User: The target is a CRISPR-associated protein from Desulfobulbus: MPRVFLFFNHTLTEDQREALSRELTVTKIVLPPEELRSLWAAIPPDSPTLKDILVPVCSWLEKQSAAGDFILIQGEFGACYLLVQHALEFGLVPVYSTTERHAREKHLPDGRVQLEHTFDHVRFRRYGV

The starting minibinder is: MRIIRKSNGSFQLIAKFPMKEWEEAMELGEELEARYKVWVNLDLDYSYGSPDNPRFSIIFDGIEDEEDLREMVRAIEEFRREIAAR

The predicted pose of the binder on its target:
Amino acid sequence: MPRVFLFFNHTLTEDQREALSRELTVTKIVLPPEELRSLWAAIPPDSPTLKDILVPVCSWLEKQSAAGDFILIQGEFGACYLLVQHALEFGLVPVYSTTERHAREKHLPDGRVQLEHTFDHVRFRRYGV
Amino acid sequence: MRIIRKSNGSFQLIAKFPMKEWEEAMELGEELEARYKVWVNLDLDYSYGSPDNPRFSIIFDGIEDEEDLREMVRAIEEFRREIAAR
Repeated sequence: MPRVFLFFNHTLTEDQREALSRELTVTKIVLPPEELRSLWAAIPPDSPTLKDILVPVCSWLEKQSAAGDFILIQGEFGACYLLVQHALEFGLVPVYSTTERHAREKHLPDGRVQLEHTFDHVRFRRYGV
Repeated sequence: MRIIRKSNGSFQLIAKFPMKEWEEAMELGEELEARYKVWVNLDLDYSYGSPDNPRFSIIFDGIEDEEDLREMVRAIEEFRREIAAR
């Protein structure tokens, strides 16, 4: 059964957790080790290249994943590009969450109306299609 | 809680939590991951069949020391008692 590997720079929302099951038919989530999550969250902005920096990420994926597994990739643009390339070459299915911005009214107990902006998950979309 | 001894001698510890406890349970999972140098998988299989009370599993993998396993079980049991007391 396919799993989903998270290289995702946010906590999954309730909608995104439900959507993994509904859209991808995936219920098993593999989190990278803390070291790799920290690396993914803080890609060095002053480095002129990223390939060597991402070697531990790619090595871990090769050891832990199998062809057909999904990988949710969101983060620094350059790192995402490289990881998507690697995922495709290894036979993984790279995806990302699309979102839609909504303004919503919140009616407070004292009668005030507060405008909130939310980003609601729409779908998981495959990279390169 | 479920404990599986893998063929390589390490242990896998599986703990279920209500989805409504996601944030606190994930914080516990991160604490245990860092303290015991294990890694975390998640399983949402039970969320399909239980729209009123969905659950998920945190799966701690790579536990090599049986005393570490016992300490992790104790921490999870304490967490559950603390949540139940609220």

Model: Every structure and outcome here is predicted, and none is measured.

User: Binder M26, in helix 1, only grazes target L31. Does M26V improve predicted affinity?

Model: No, predicted affinity drops sharply, and the candidate has no reliable pose. Valine is shorter and less suited to a helix, either of which may matter. The starting design remains the incumbent, the best so far.

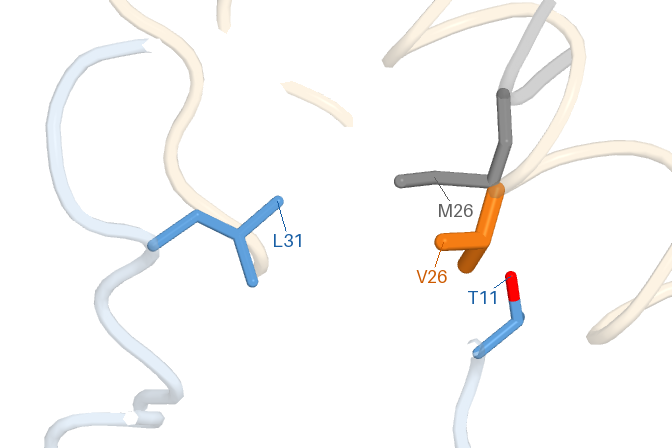
M26V near target T11 and L31, with the old side chain gray, the new one orange and target residues blue. Dashes in these pictures mark polar contacts in a single prediction; the text follows the consensus of the predictions, so the two can differ.

User: Binder L42, in strand 3, pairs its backbone with target I29 and rests against I29 and L31. Does L42V raise, lower or preserve predicted binding?

Model: It lowers predicted binding, leaving the pose uncertain. Valine may be too short to cover both hydrophobic side chains.

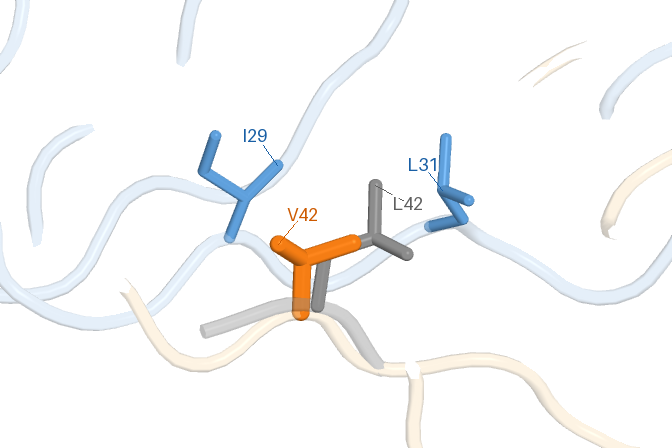
L42V beside target I29 and L31.

User: Binder W22, in helix 1, lies against target R17. True or false: W22F changes predicted binding very little.

Model: False; predicted binding deteriorates greatly. No dependable pose emerges, but the tryptophan's larger ring or its NH may be needed.

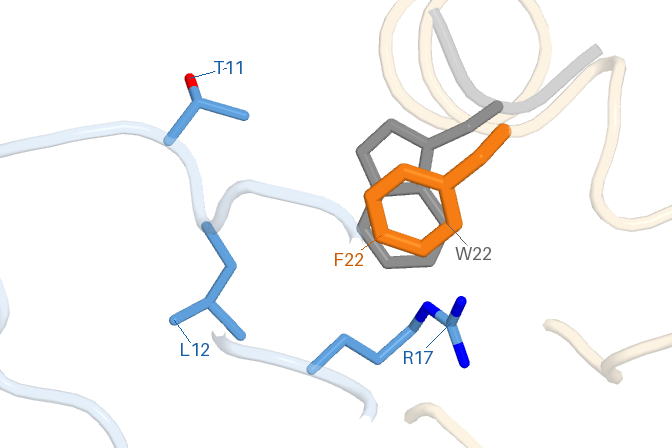
W22F near target T11, L12 and R17.

User: Does L42G, removing the side chain that meets target I29 and L31, improve predicted affinity?

Model: No, predicted affinity drops, with no clear pose. Glycine probably sacrifices hydrophobic contact and loosens the strand.

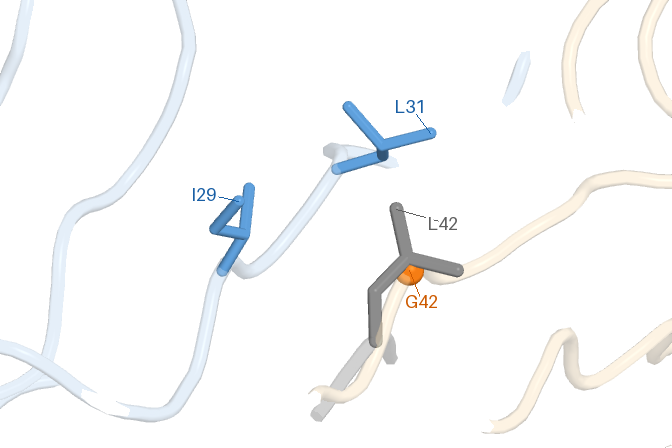
L42G beside target I29 and L31.

User: Binder E33, in helix 1, touches target E34 and forms a salt bridge with target R37. Indicate whether E33R raises, lowers or preserves predicted binding.

Model: It lowers predicted binding. The new contacts are uncertain, though arginine may be repelled by target R37.

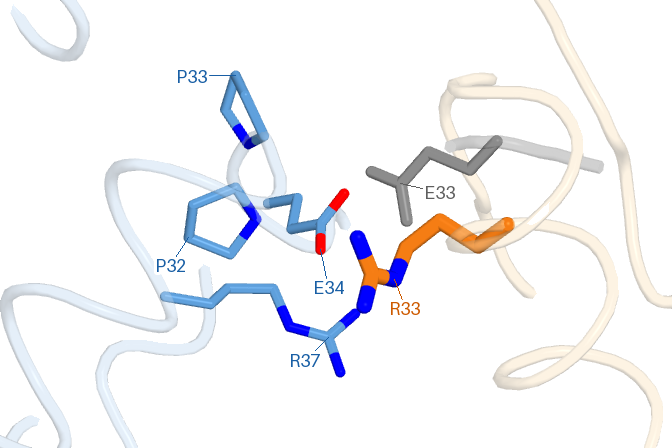
E33R near target P32, P33, E34 and R37.

User: Binder E30, in helix 1, just brushes target R37. True or false: compared with the incumbent, E30Q changes predicted binding very little.

Model: False; modelled binding deteriorates sharply, without a trustworthy pose. So light a contact hardly explains this, although the charge may help attract target R37.

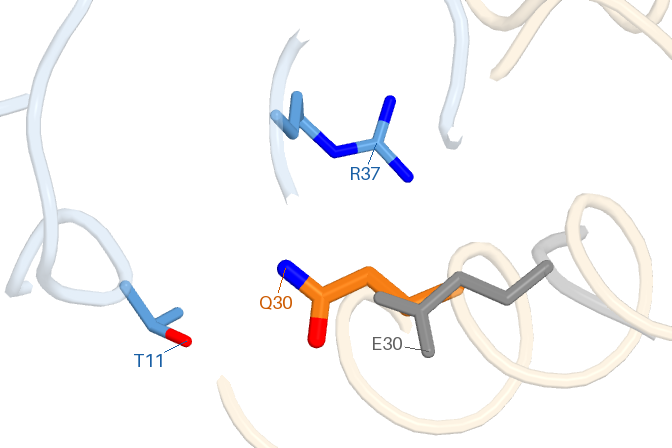
E30Q near target T11 and R37.

User: Does L42Q, replacing the leucine against target I29 and L31, improve predicted affinity?

Model: No, predicted affinity falls steeply, and the binder cannot be placed reliably. A polar amide probably suits this greasy patch poorly.

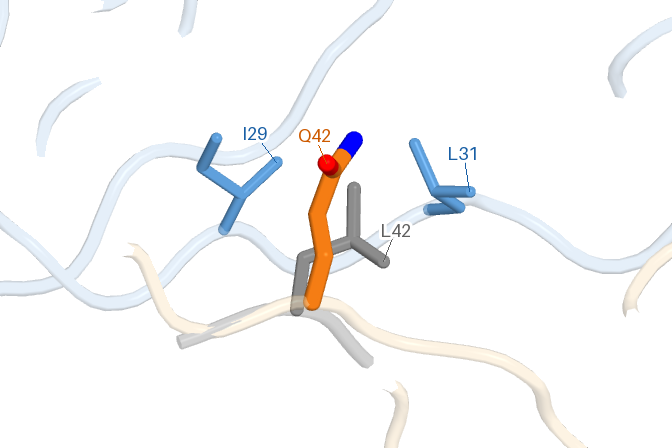
L42Q laid onto the incumbent's pose, beside target I29 and L31.

User: Binder N41, in strand 3, contacts target V30. Does N41L raise, lower or preserve predicted binding?

Model: It lowers predicted binding greatly, and the pose is unresolved. Leucine would seem compatible with valine, so the contacts offer no explanation.

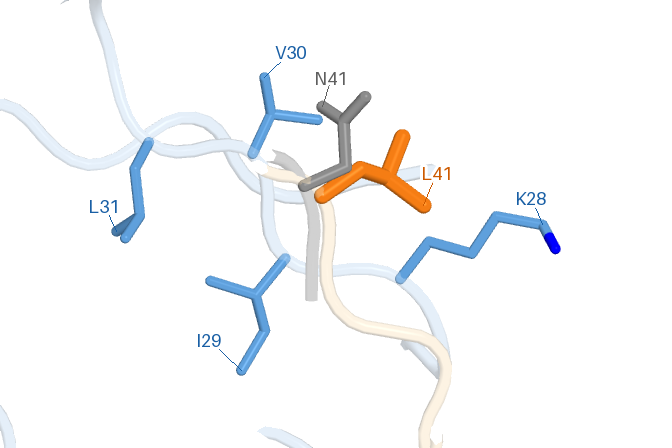
N41L near target K28, I29, V30 and L31.

User: True or false: N41E, at that same contact with target V30, changes predicted binding very little.

Model: False; computed binding is far weaker, again without a settled pose. Since both longer replacements fare badly, asparagine's compact shape may matter.

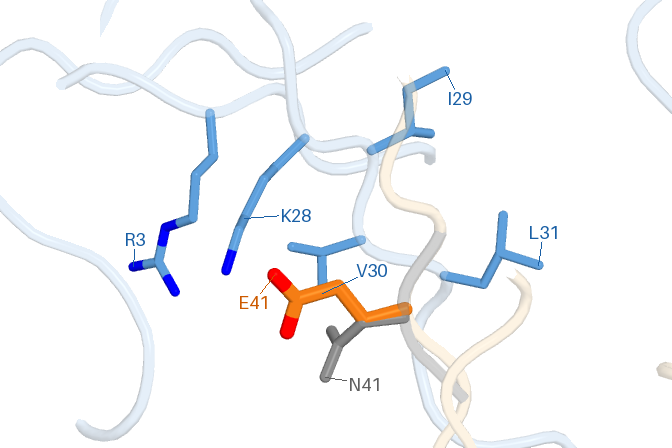
N41E near target R3, K28 and V30.

User: Does L42F, putting a ring where leucine meets target I29 and L31, improve predicted affinity?

Model: No, predicted affinity drops, and the placement is doubtful. Hydrophobicity alone seems insufficient, perhaps because a flat ring fits less well.

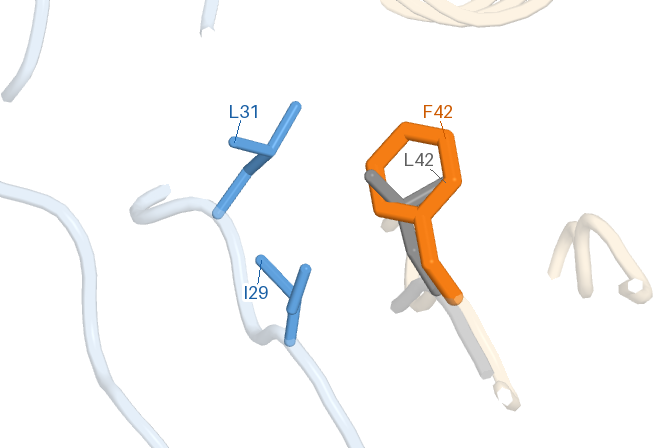
L42F beside target I29 and L31.

User: Indicate whether L42W, also facing target I29 and L31, raises, lowers or preserves predicted binding.

Model: It lowers predicted binding severely, with no credible pose. Tryptophan may crowd the paired strands. Smaller, larger and polar replacements all lose, suggesting that leucine matches both the space and its chemistry.

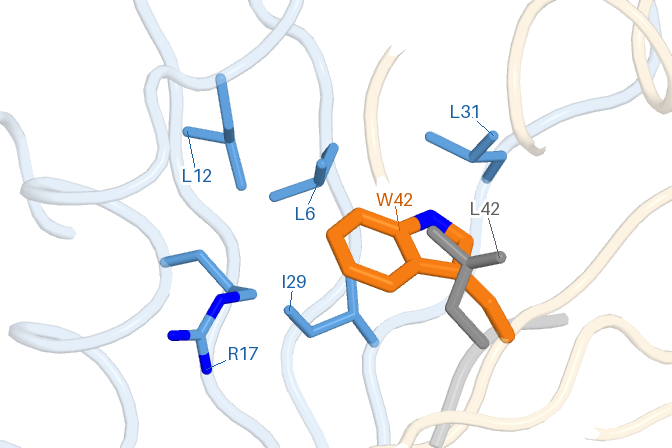
L42W among target L6, L12, R17, I29 and L31.

User: True or false: E33Q, neutralizing the glutamate that touches target E34 and pairs with target R37, changes predicted binding very little.

Model: False; predicted binding improves greatly, and this candidate becomes the incumbent. Q33 hydrogen-bonds to target R37 and the backbone of target P32. Binder W22 gains a hydrogen bond to target L12's backbone and contact with target E14, while binder E23 meets target T13. Unlike glutamate, glutamine can donate a hydrogen bond as well as accept one, and it probably avoids repulsion from target E34.

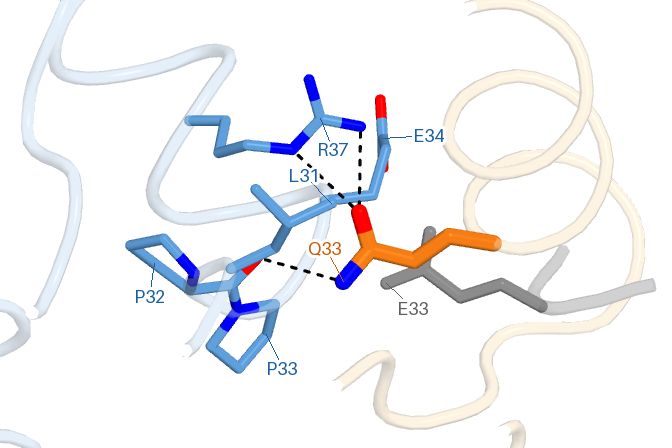
E33Q near target L31, P32, P33, E34 and R37.

User: Does Q33I, replacing the amide bonded to target P32 and R37, improve on the new incumbent's predicted affinity?

Model: No, predicted affinity drops. I33 rests against target L31, P33 and E34. Binder W39 gains contact with target P32, and binder W22 replaces E23 against target T13. The added packing apparently cannot repay the lost hydrogen bonds, so Q33 stays.

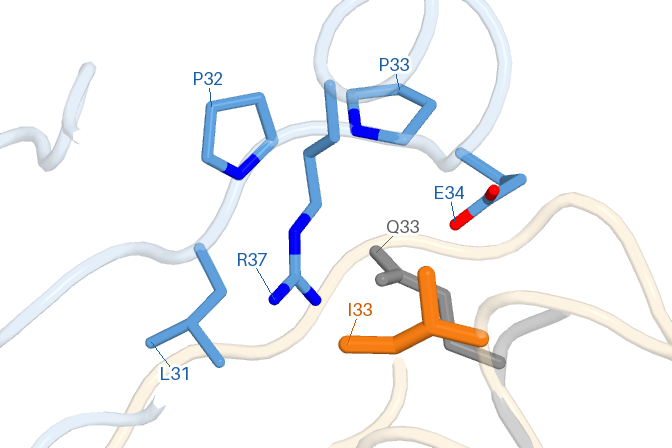
Q33I near target L31, P32, P33, E34 and R37.

User: Binder V40, in strand 3, touches target L31 and shares a backbone hydrogen bond with it. Does V40M raise, lower or preserve predicted binding?

Model: It lowers predicted binding sharply. Yet M40 keeps both interactions, while binder L42 gains contact with target L31 and binder E23 leaves target T13. These shifts do not explain so large a loss.

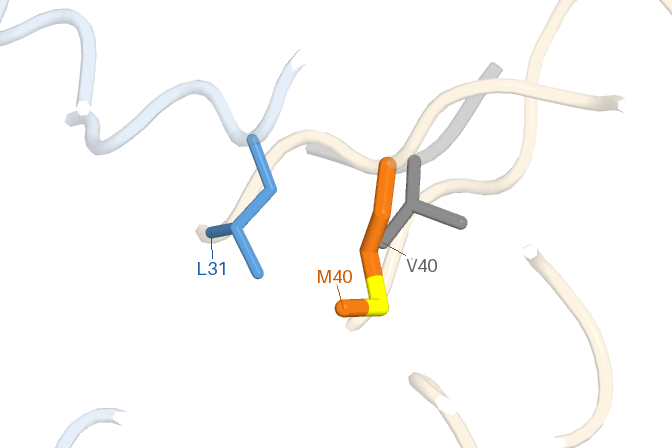
V40M beside target L31.

User: Binder W22 now hydrogen-bonds to target L12's backbone and lies against target L12, E14 and R17. True or false: W22K changes predicted binding very little.

Model: False; predicted binding deteriorates greatly, and no reliable pose remains. Like phenylalanine, lysine presumably cannot combine a broad ring with a well-placed hydrogen-bond donor.

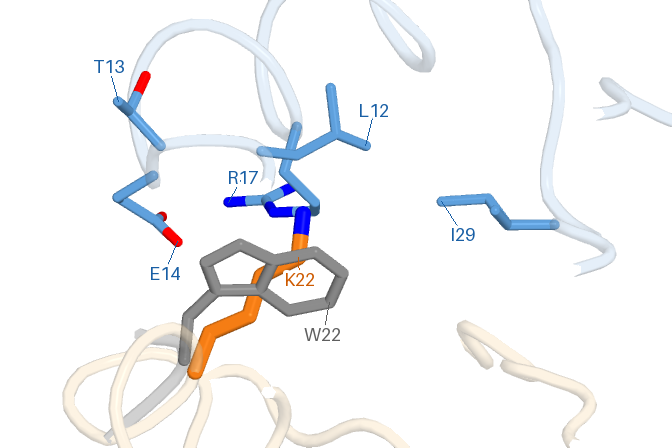
W22K laid onto the incumbent's pose, near target L12, E14 and R17.

User: Binder W39, in strand 3, leans on target W60. Does W39T improve predicted affinity?

Model: No, predicted affinity is about steady. T39 makes no consistent target contact, suggesting that the aromatic contact adds little. The incumbent keeps W39.

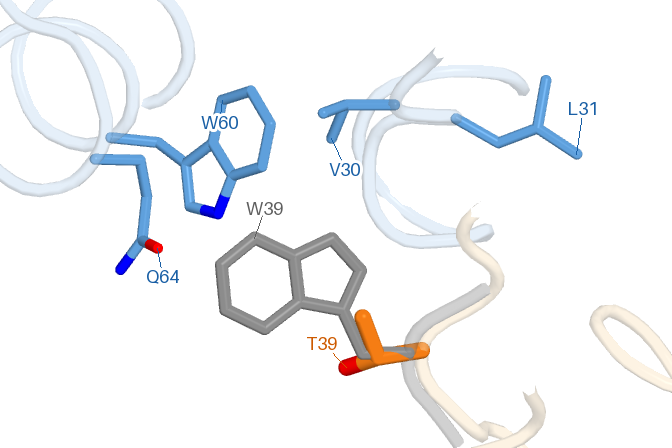
W39T near target V30, L31, W60 and Q64.

User: In the incumbent, M26 sits against target T11 and L31. Indicate whether M26Q raises, lowers or preserves predicted binding.

Model: It lowers predicted binding. Q26 still touches target T11 and hydrogen-bonds to target L12's backbone, but leaves L31, and binder E30 loses its hydrogen bond to T11. Together with M26V, this suggests a need for both length and hydrophobicity.

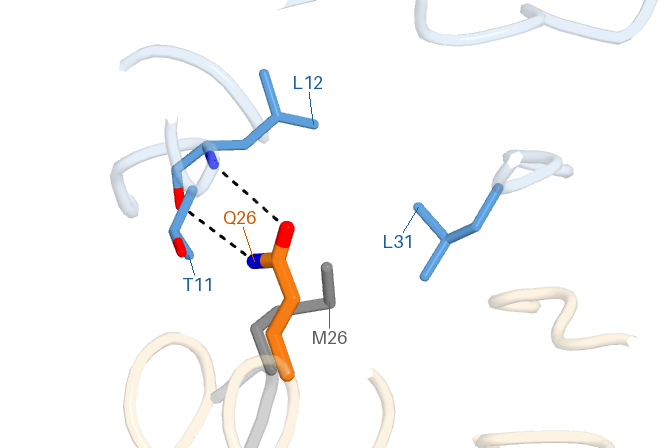
M26Q near target T11, L12 and L31.

User: Binder E23, in helix 1, contacts target T13 and hydrogen-bonds to target E14's backbone. True or false: E23L changes predicted binding very little.

Model: False; predicted binding improves, making this candidate the incumbent. L23 only skims target T11, L12 and T13, while the backbone of binder M19 gains a hydrogen bond to target R17. Leucine's own contacts explain little, but removing a negative charge near target E14 may help.

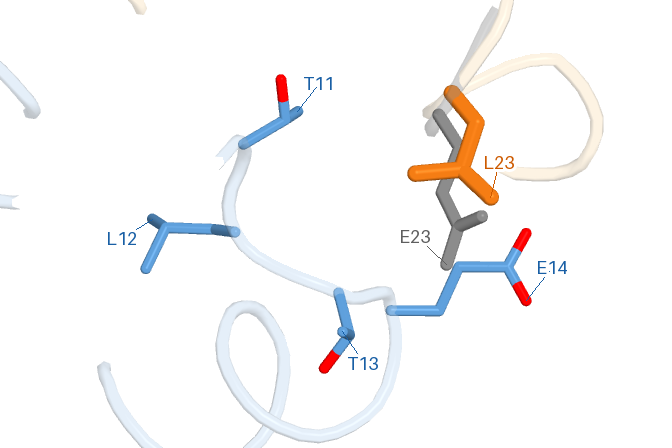
E23L near target T11, L12, T13 and E14.

User: Binder E30 now hydrogen-bonds to target T11 and lies against target R37, forming a salt bridge. Does E30L improve predicted affinity?

Model: No, predicted affinity drops steeply. L30 scarcely reaches target L31 and R37. Binder M19 loses its hydrogen bond to target R17, and binder W22 trades contact with target E14 for T11. Since E30Q also fares badly, the carboxylate probably matters.

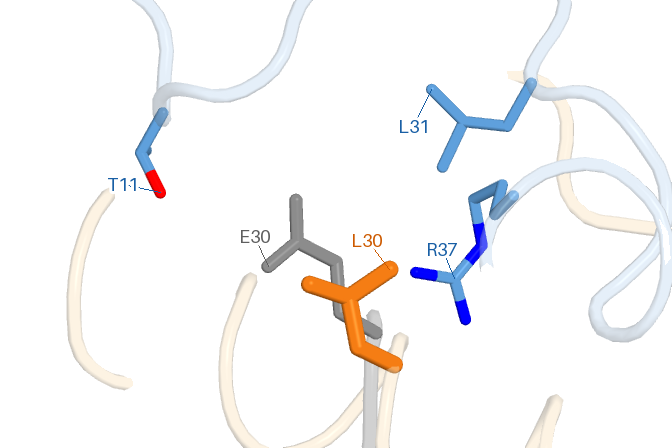
E30L near target T11, L31 and R37.

User: Which candidate is best overall?

Model: E23L/Q33 is the winning pair of side chains, written E23L/E33Q relative to the start, and this candidate is predicted to bind far better than the starting design: MRIIRKSNGSFQLIAKFPMKEWLEAMELGEELQARYKVWVNLDLDYSYGSPDNPRFSIIFDGIEDEEDLREMVRAIEEFRREIAAR

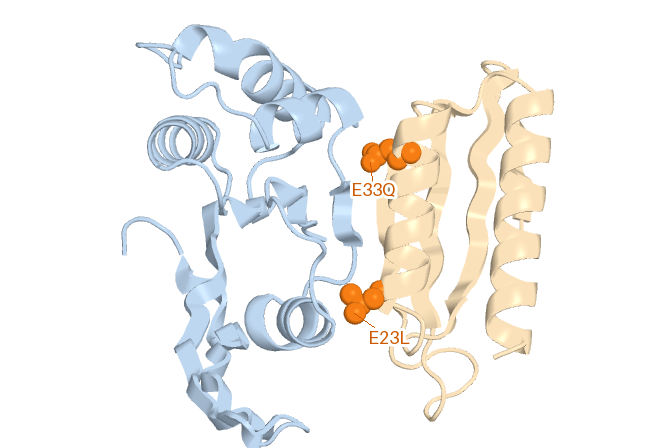
The final complex, with the target pale blue, the binder pale orange and the E23L/E33Q side chains as orange spheres.

User: What does this target want from a binder?

Model: The predictions favor a binder strand whose V40, L42 and L44 pair backbones with target L31, I29 and T27, with compact valine at 40, asparagine at 41 and leucine at 42. Binder D43 and K37 add salt bridges to target K28 and E34, though no mutation tests them or L44.

Along the binder helix, they favor tryptophan at 22 for target L12, E14 and R17, leucine over glutamate at 23, a long hydrophobic side chain at 26, a carboxylate at 30 for target T11 and R37, and a neutral amide at 33 linking target P32 and R37. Binder position 39 appears more tolerant.

They disfavor resizing binder L42 or making it polar, lengthening V40 or N41, replacing W22, putting a short or polar residue at 26, neutralizing E30, and placing either charge at 33.